# Redesigning a nanobody against ribonuclease VapC

The starting design was a 116-residue nanobody modelled against ribonuclease VapC from an unclassified Pyrobaculum. Every structure and binding change described here was computed rather than measured.

Target sequence: MLIIDASALAALLMPESGGEEVEKAVKETERVSTLDLAAYEVGNAVWRRVRRGELSMEEGNVVISTLLSLLETFEVFSYREVAADAFKLAVDVGITVYDAAYVVLAKRLDARLLTLDGELLRKFPDVTYAPL

Starting nanobody: QVQLQESGGGLVQAGGSLRLSCAASGNIDSISLAGWYRQAPGKEREFVAGIVAGITLYADSVKGRFTISRDNAKNTVYLQMNSLKPEDTAVYYCAALDRGTQRLYWGQGTQVTVSS

In silico complex, binder last:
């Protein structure tokens, strides 16, 4: 089982470095899980690209609809599962609560966190799965 | 530069079937995301079906009636459309992400018309 965070999920859906490697990891895994938070984080990443003129509004809508359909195939965990522990970890390690939430989920499920986030890869080498 | 070409559209009676093809050509390195989208007159383009990381995805309106498949050797994506309804009438576009160019590409579209 892999937990996928927003950085890796965005790379499946948009032109981004590391996307081919993330795709391979997902293909080789029977079960992929994430947080409900991922929908908003990836949505915000799409919004930034539209604002920058890197995607049209229509292309942004395409990516969002594909994201939502893809999330229907994953097990999506609620913030309720992780939020309190994520806050504690974020304070202790000096990362965002958003990032800590994925790490907490991976630890609770005894799973690896598929991420492209270099800070998470450095700080949690025993939890993260680096597709690169 | 990658080009996508749809084919297989046409006029069909309700309850009928069509098979769409989307062939990719040009300077292709690898196609990772592939999908079908449709646009009816006066409406926004909407998701129909896709393949992401080997996972097949379907809009609720087409589940059980449409099947997406992919032939990587031919760089071609197919959409088998069964039990067609008049509300499936639209221009169907394929889209694909080419990792080599890091760009999302669109085809020109193929018309599907379902008569009652």
């Amino acid at each position: 089982m892999l937990i996928i965070d927003a950085s890796a999920l965005a790379a499946l859906l948009m032109p981004e470095s590391g996307g081919e490697e993330v795709e391979k990891a997902v293909k080789e895994t029977e079960r992929v899980s994430t947080l409900d938070l991922a929908a908003y984080e990836v949505g915000n990443a799409v919004w930034r690209r539209v604002r920058r003129g890197e995607l049209s509004m229509e292309e942004g809508n395409v990516v969002i609809s594909t994201l939502l359909s893809l999330l229907e195939t994953f097990e999506v965990f609620s913030y309720r599962e992780v939020a309190a522990d994520a806050f504690k970890l974020a304070v202790d390690v000096g990362i965002t609560v958003y990032d800590a939430a994925y790490v907490v989920l991976a630890k609770r499920l005894d799973a690896r966190l598929l991420t492209l986030d270099g800070e998470l890869l450095r700080k949690f080498p025993d939890v993260t799965y680096a597709p690169l | 530069q990658v080009q996508l070409q749809e084919s297989g559209g046409g006029l069909v009676q309700a309850g009928g079937s069509l098979r769409l093809s989307c062939a990719a050509s040009g300077n292709i390195d690898s196609i990772s995301l592939a999908g079908w989208y449709r646009q009816a007159p006066g409406k926004e383009r909407e998701f129909v079906a896709g393949i992401v990381a080997g996972i097949t995805l379907y809009a609720d309106s087409v589940k059980g009636r449409f099947t997406i498949s992919r032939d990587n050797a031919k760089n071609t994506v197919y959409l088998q459309m069964n039990s067609l309804k008049p509300e499936d009438t639209a221009v169907y576009y394929c889209a694909a992400l080419d990792r080599g160019t890091q760009r999302l590409y669109w085809g020109q579209g193929t018309q599907v018309t379902v008569s009652s």

Numbering runs sequentially along each chain, without an antibody scheme. The nanobody's framework lay along a target helix: R45 formed a salt bridge with target E58, Y37 hydrogen-bonded to target T66, F47 met target S69, and W106 covered target E59 and V62.

Among the binding loops, CDR1 set L33 against target L13, while CDR2 placed A53 on target E23 and V26, I55 on target T73, and L57 on target S69 and L70. In CDR3, L97 rested on target P15, and R99 and Q102 hydrogen-bonded to the target backbone at A11 and E16, respectively.

1. Carrying R99N, the nanobody was predicted to bind less well than the starting design. Arginine had bonded to the backbone of target A11 and lain against G19 and E20, whereas asparagine only grazed target E20. The shorter side chain probably lacked the reach for this site.

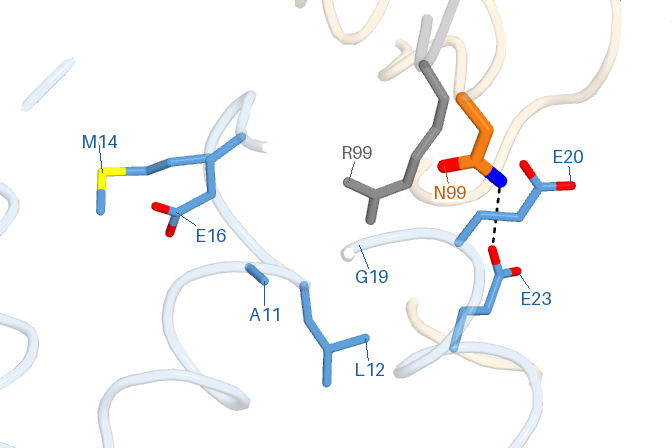
R99N near target A11, G19 and E20, with the old side chain gray, the new one orange and target residues blue. In every panel, a dashed line is a polar contact in that particular model; a bond that most other predictions lack is treated as absent in the text.

2. I28T in the binder was expected to leave affinity about the same. Neither isoleucine nor threonine made lasting contact with the target from this CDR1 position, which may explain the indifference. The replacement was not kept.

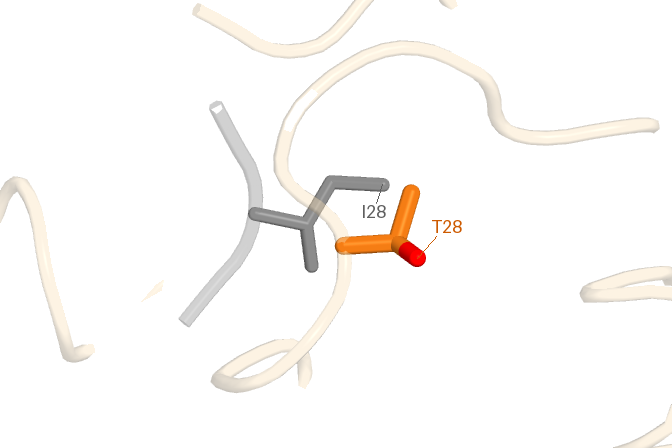
I28T, with no target residue close enough to be drawn.

3. With L33I/L57F, the modelled complex stayed about as strong as before. I33 kept target L13 and added T66, while F57 traded target L70 for T66. The nanobody shifted, gaining salt bridges to target E23 and E59 but losing the contacts of its own Y37. Gains and losses may have cancelled, and the starting design stayed.

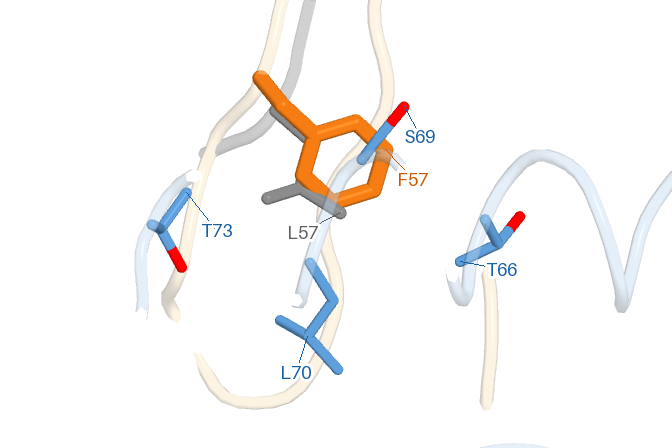
L57F beside target T66, S69, L70 and T73.

4. Per the model, V52M/L104V probably lowered affinity. Both positions had been marginal to the interface; now M52 pressed against target L13, T66 and L70, and V104 met target E59 and V62. However, binder Y37 left target V62 and moved its hydrogen bond from target T66 to S65. The new packing may have cost better existing contacts, though neither replacement could be blamed alone.

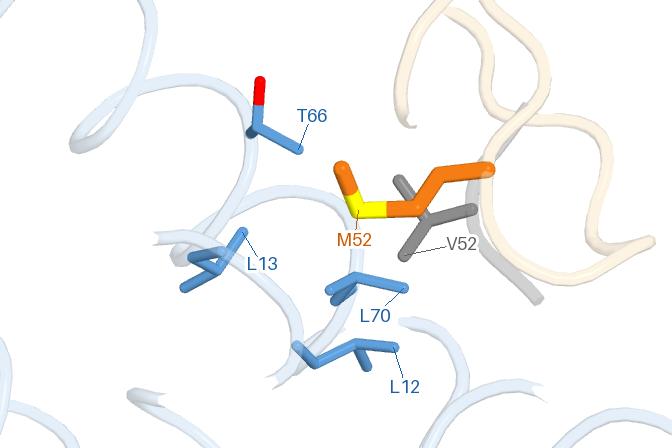
V52M among target L12, L13, T66 and L70.

5. Candidate L57Y/L104P, assessed against the target, showed a large predicted loss in affinity. The model could not place it reliably, leaving no new contacts to inspect. Tyrosine might have fitted poorly where leucine met target S69 and L70, or proline might have distorted the CDR3 backbone.

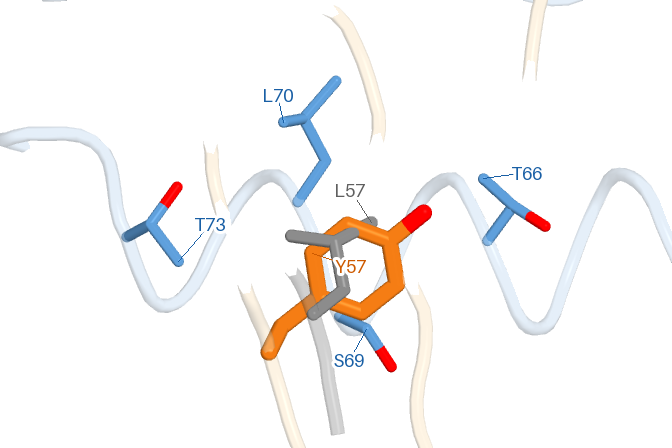
L57Y with target T66, S69, L70 and T73.

6. Against the best design so far, still the original, S32G/Q102R was predicted to leave binding essentially unchanged. Position 32 brushed target E23 either way. R102 gave up glutamine's hydrogen bond to the backbone of target E16 and leaned on P15 and S17 instead, apparently an even exchange. The pair was dropped.

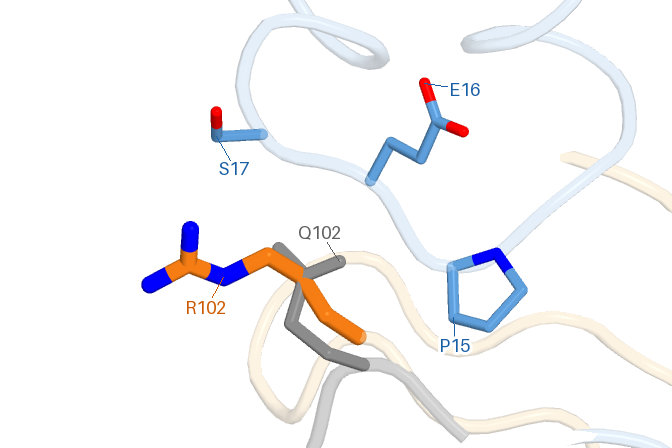
Q102R next to target P15, E16 and S17.

7. Carrying A53H, the nanobody was severely impaired in predicted binding, and no dependable bound arrangement emerged. Alanine's methyl group had sat against target E23 and V26. A histidine ring was plausibly too bulky for such a close approach to a helix.

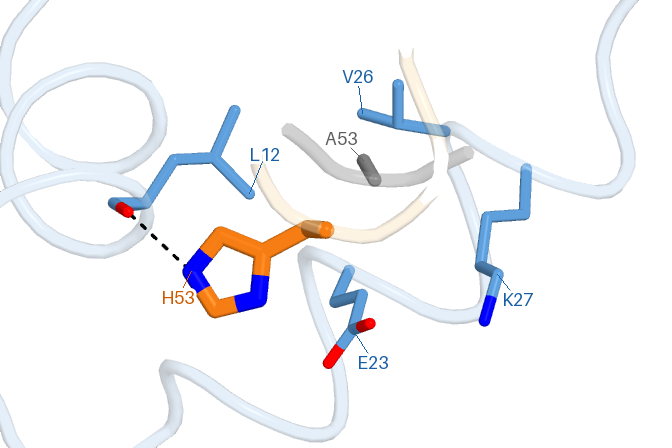
A53H near target E23, V26 and K27.

8. L33I/L104V was expected to lower affinity. I33 preserved the contact with target L13, and V104 met target E59 where leucine had skimmed target P15. These contacts did not explain the loss. Both candidates containing V104 fared worse, which cast suspicion on valine, but it was never tested alone.

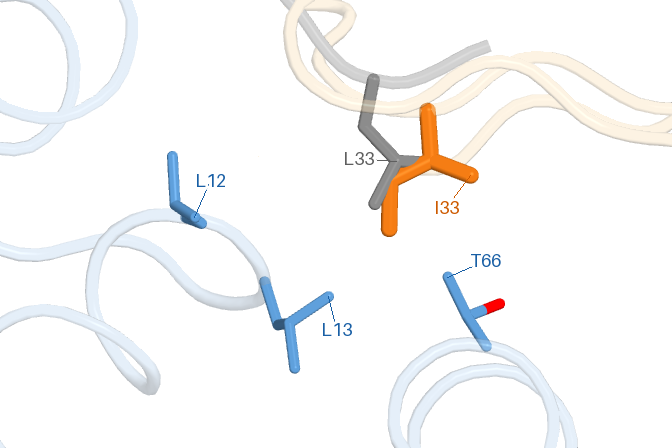
L33I beside target L12, L13 and T66.

9. Owing to L104F, the modelled complex strengthened. Leucine had hardly reached the target, but phenylalanine settled against target L55, E59 and V63. Its broad ring probably covered a nonpolar patch formed by the leucine, the valine and the glutamate's carbon chain. Elsewhere, R99 gained a salt bridge to target E23 and L33 left target L13. This candidate became the best design so far.

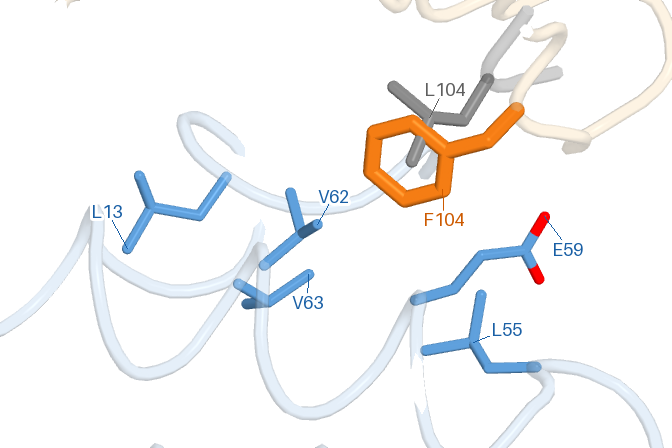
L104F with target L55, E59, V62 and V63.

10. According to the model, Q102W/F104R probably cut affinity sharply relative to the L104F design. No trustworthy placement was found. Arginine put a charge where the ring had covered target L55 and V63, a likely penalty, although bulky tryptophan near target P15 could also have contributed.

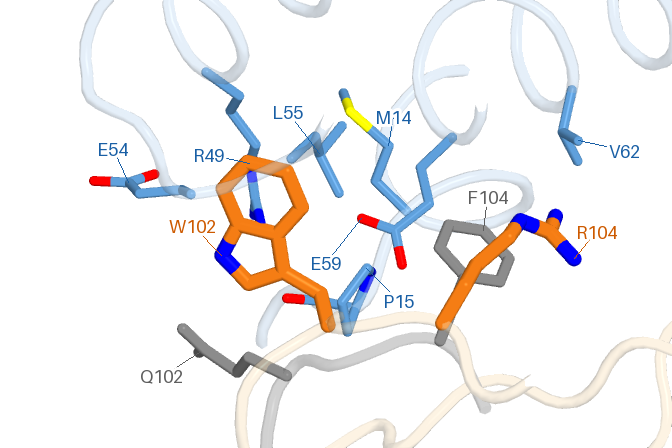
Q102W/F104R laid onto the earlier design's pose, near target P15, L55, E59 and V62.

11. Candidate L97D came out with a loss in computed affinity. Aspartate still touched target P15, as leucine had, so the difference probably lay in chemistry. A carboxylate is costly to withdraw from water, and a proline ring offers it no hydrogen bond in return.

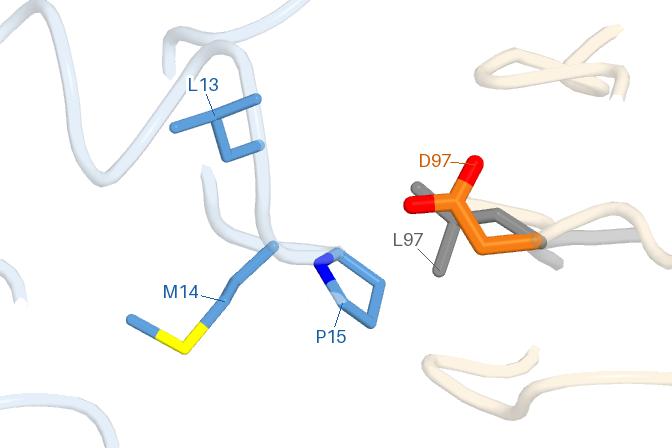
L97D beside target L13, M14 and P15.

12. Against the best design so far, D98W/R99N was predicted to make a poorer binder. Position 98 remained only faintly in touch with target P15. N99 met target P15 and hydrogen-bonded to E20, but lost arginine's bond to the target A11 backbone and its salt bridge to E23. That echoed the first candidate, though tryptophan's share was unknown.

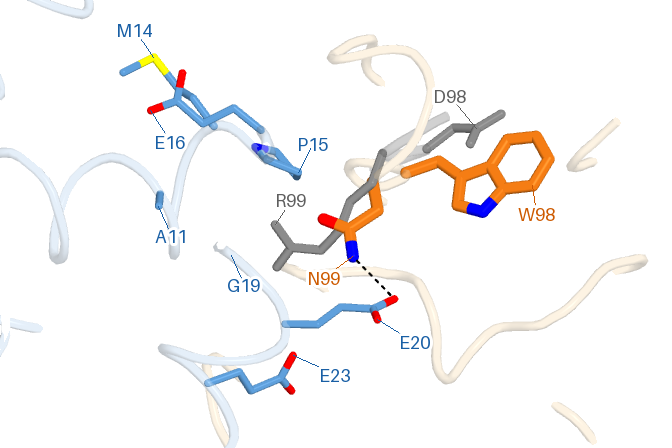
D98W/R99N near target A11, P15, E20 and E23.

13. Carrying L57D/Q102Y, the nanobody was predicted to bind far worse than the L104F design, and its position on the target was uncertain. Aspartate replaced a nonpolar contact with target S69 and L70 by a charge, a plausible cause. An effect of tyrosine near target P15 could not be excluded.

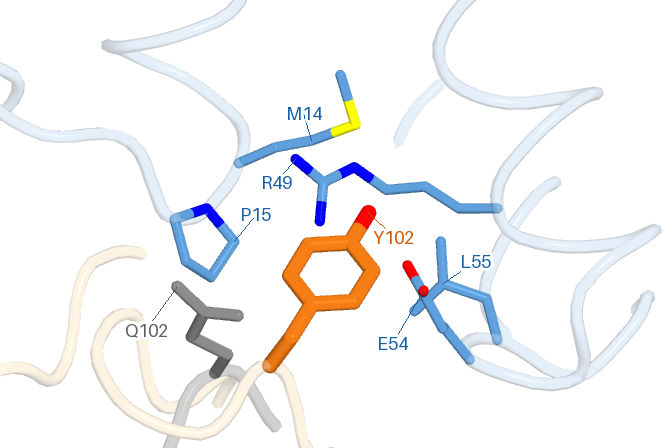
Q102Y with target M14, P15, R49, E54 and L55.

14. S32G/Q102L in the binder was expected to raise affinity. L102 lay across target P15 and E16, where glutamine had met only P15, and G32 came lightly against target E23. Binder L97 and F104 also gained contacts with target M14 and P15, respectively, although Y37 lost its hydrogen bond. Nonpolar packing around this target loop probably helped, but glycine's contribution could not be separated. Both replacements were carried forward.

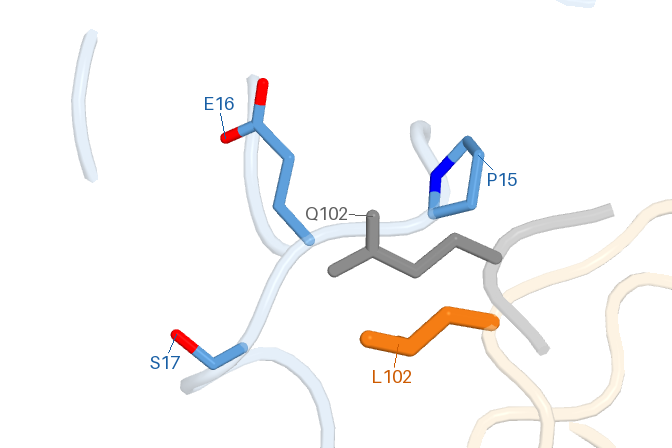
Q102L next to target P15, E16 and S17.

15. Per the model, R99Y probably did little to the affinity of this updated design. Tyrosine lost the bond to target A11 and the salt bridge to E23, yet kept a hydrogen bond to the target L12 backbone and lay along G19, E20 and E23. Reach and backbone bonding thus seemed more important than charge. The candidate was not adopted.

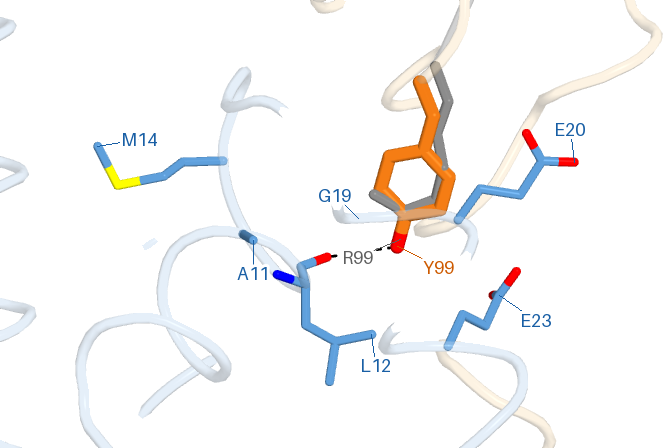
R99Y among target L12, G19, E20 and E23.

16. Against the best design so far, L33P/R99Y was predicted to give a better binder, and it was kept. Y99 again replaced arginine's salt bridge with packing, while P33 gave up leucine's contact with target T66 and only skimmed L12 and E23. Binder Y37 regained its hydrogen bond to target T66, and V52 and L97 closed onto target L13. Since R99Y alone had been neutral, proline appeared to make the difference, perhaps by letting its neighbours seat better.

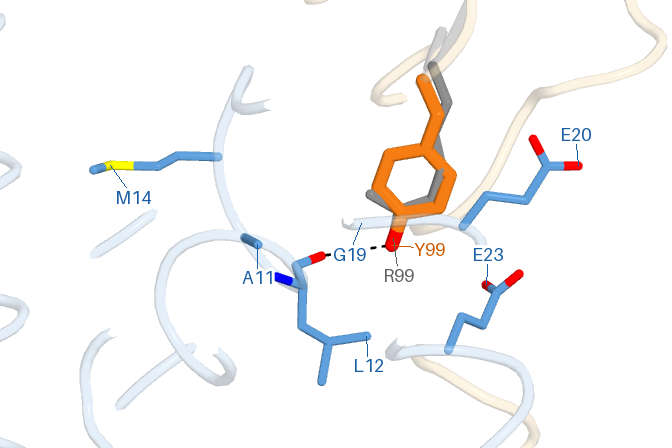
R99Y with target A11, L12, G19, E20 and E23.

The best design overall carried S32G/L33P/R99Y/Q102L/L104F. It was predicted to bind far better than the start, with a confidently modelled interface.

Final nanobody: QVQLQESGGGLVQAGGSLRLSCAASGNIDSIGPAGWYRQAPGKEREFVAGIVAGITLYADSVKGRFTISRDNAKNTVYLQMNSLKPEDTAVYYCAALDYGTLRFYWGQGTQVTVSS

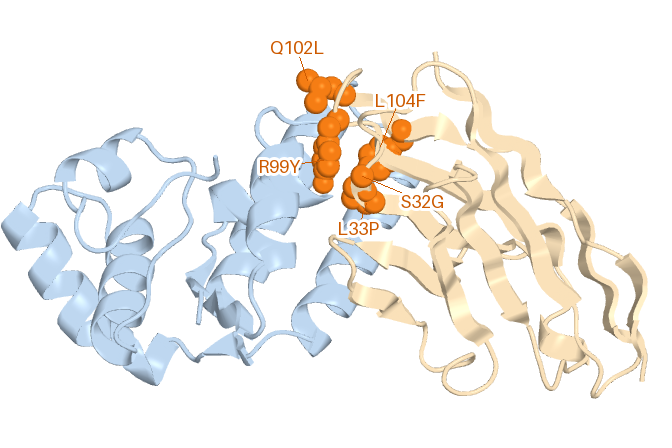
The final complex, with the target pale blue, the binder pale orange and side chains that differ from the start as orange spheres.

For this target, the predictions favored a nonpolar CDR3 surface: L97 and L102 around target P15, and an aromatic F104 extending to target L55 and V63. Binder position 99 suited a long hydrogen-bond donor, arginine or tyrosine, able to reach the target backbone. In CDR1, a compact proline at 33 was favored alongside G32 and Y99, despite little direct contact.

The rest of the predicted interface relied on framework Y37, R45, F47 and W106 along the target helix, nonpolar V52, I55 and L57 in CDR2, and a small A53. The predictions disfavored histidine at 53, aspartate at 97 and asparagine at 99. With less certainty, because they appeared only in pairs, they also argued against methionine at 52, aspartate or tyrosine at 57, and valine, proline or arginine at 104.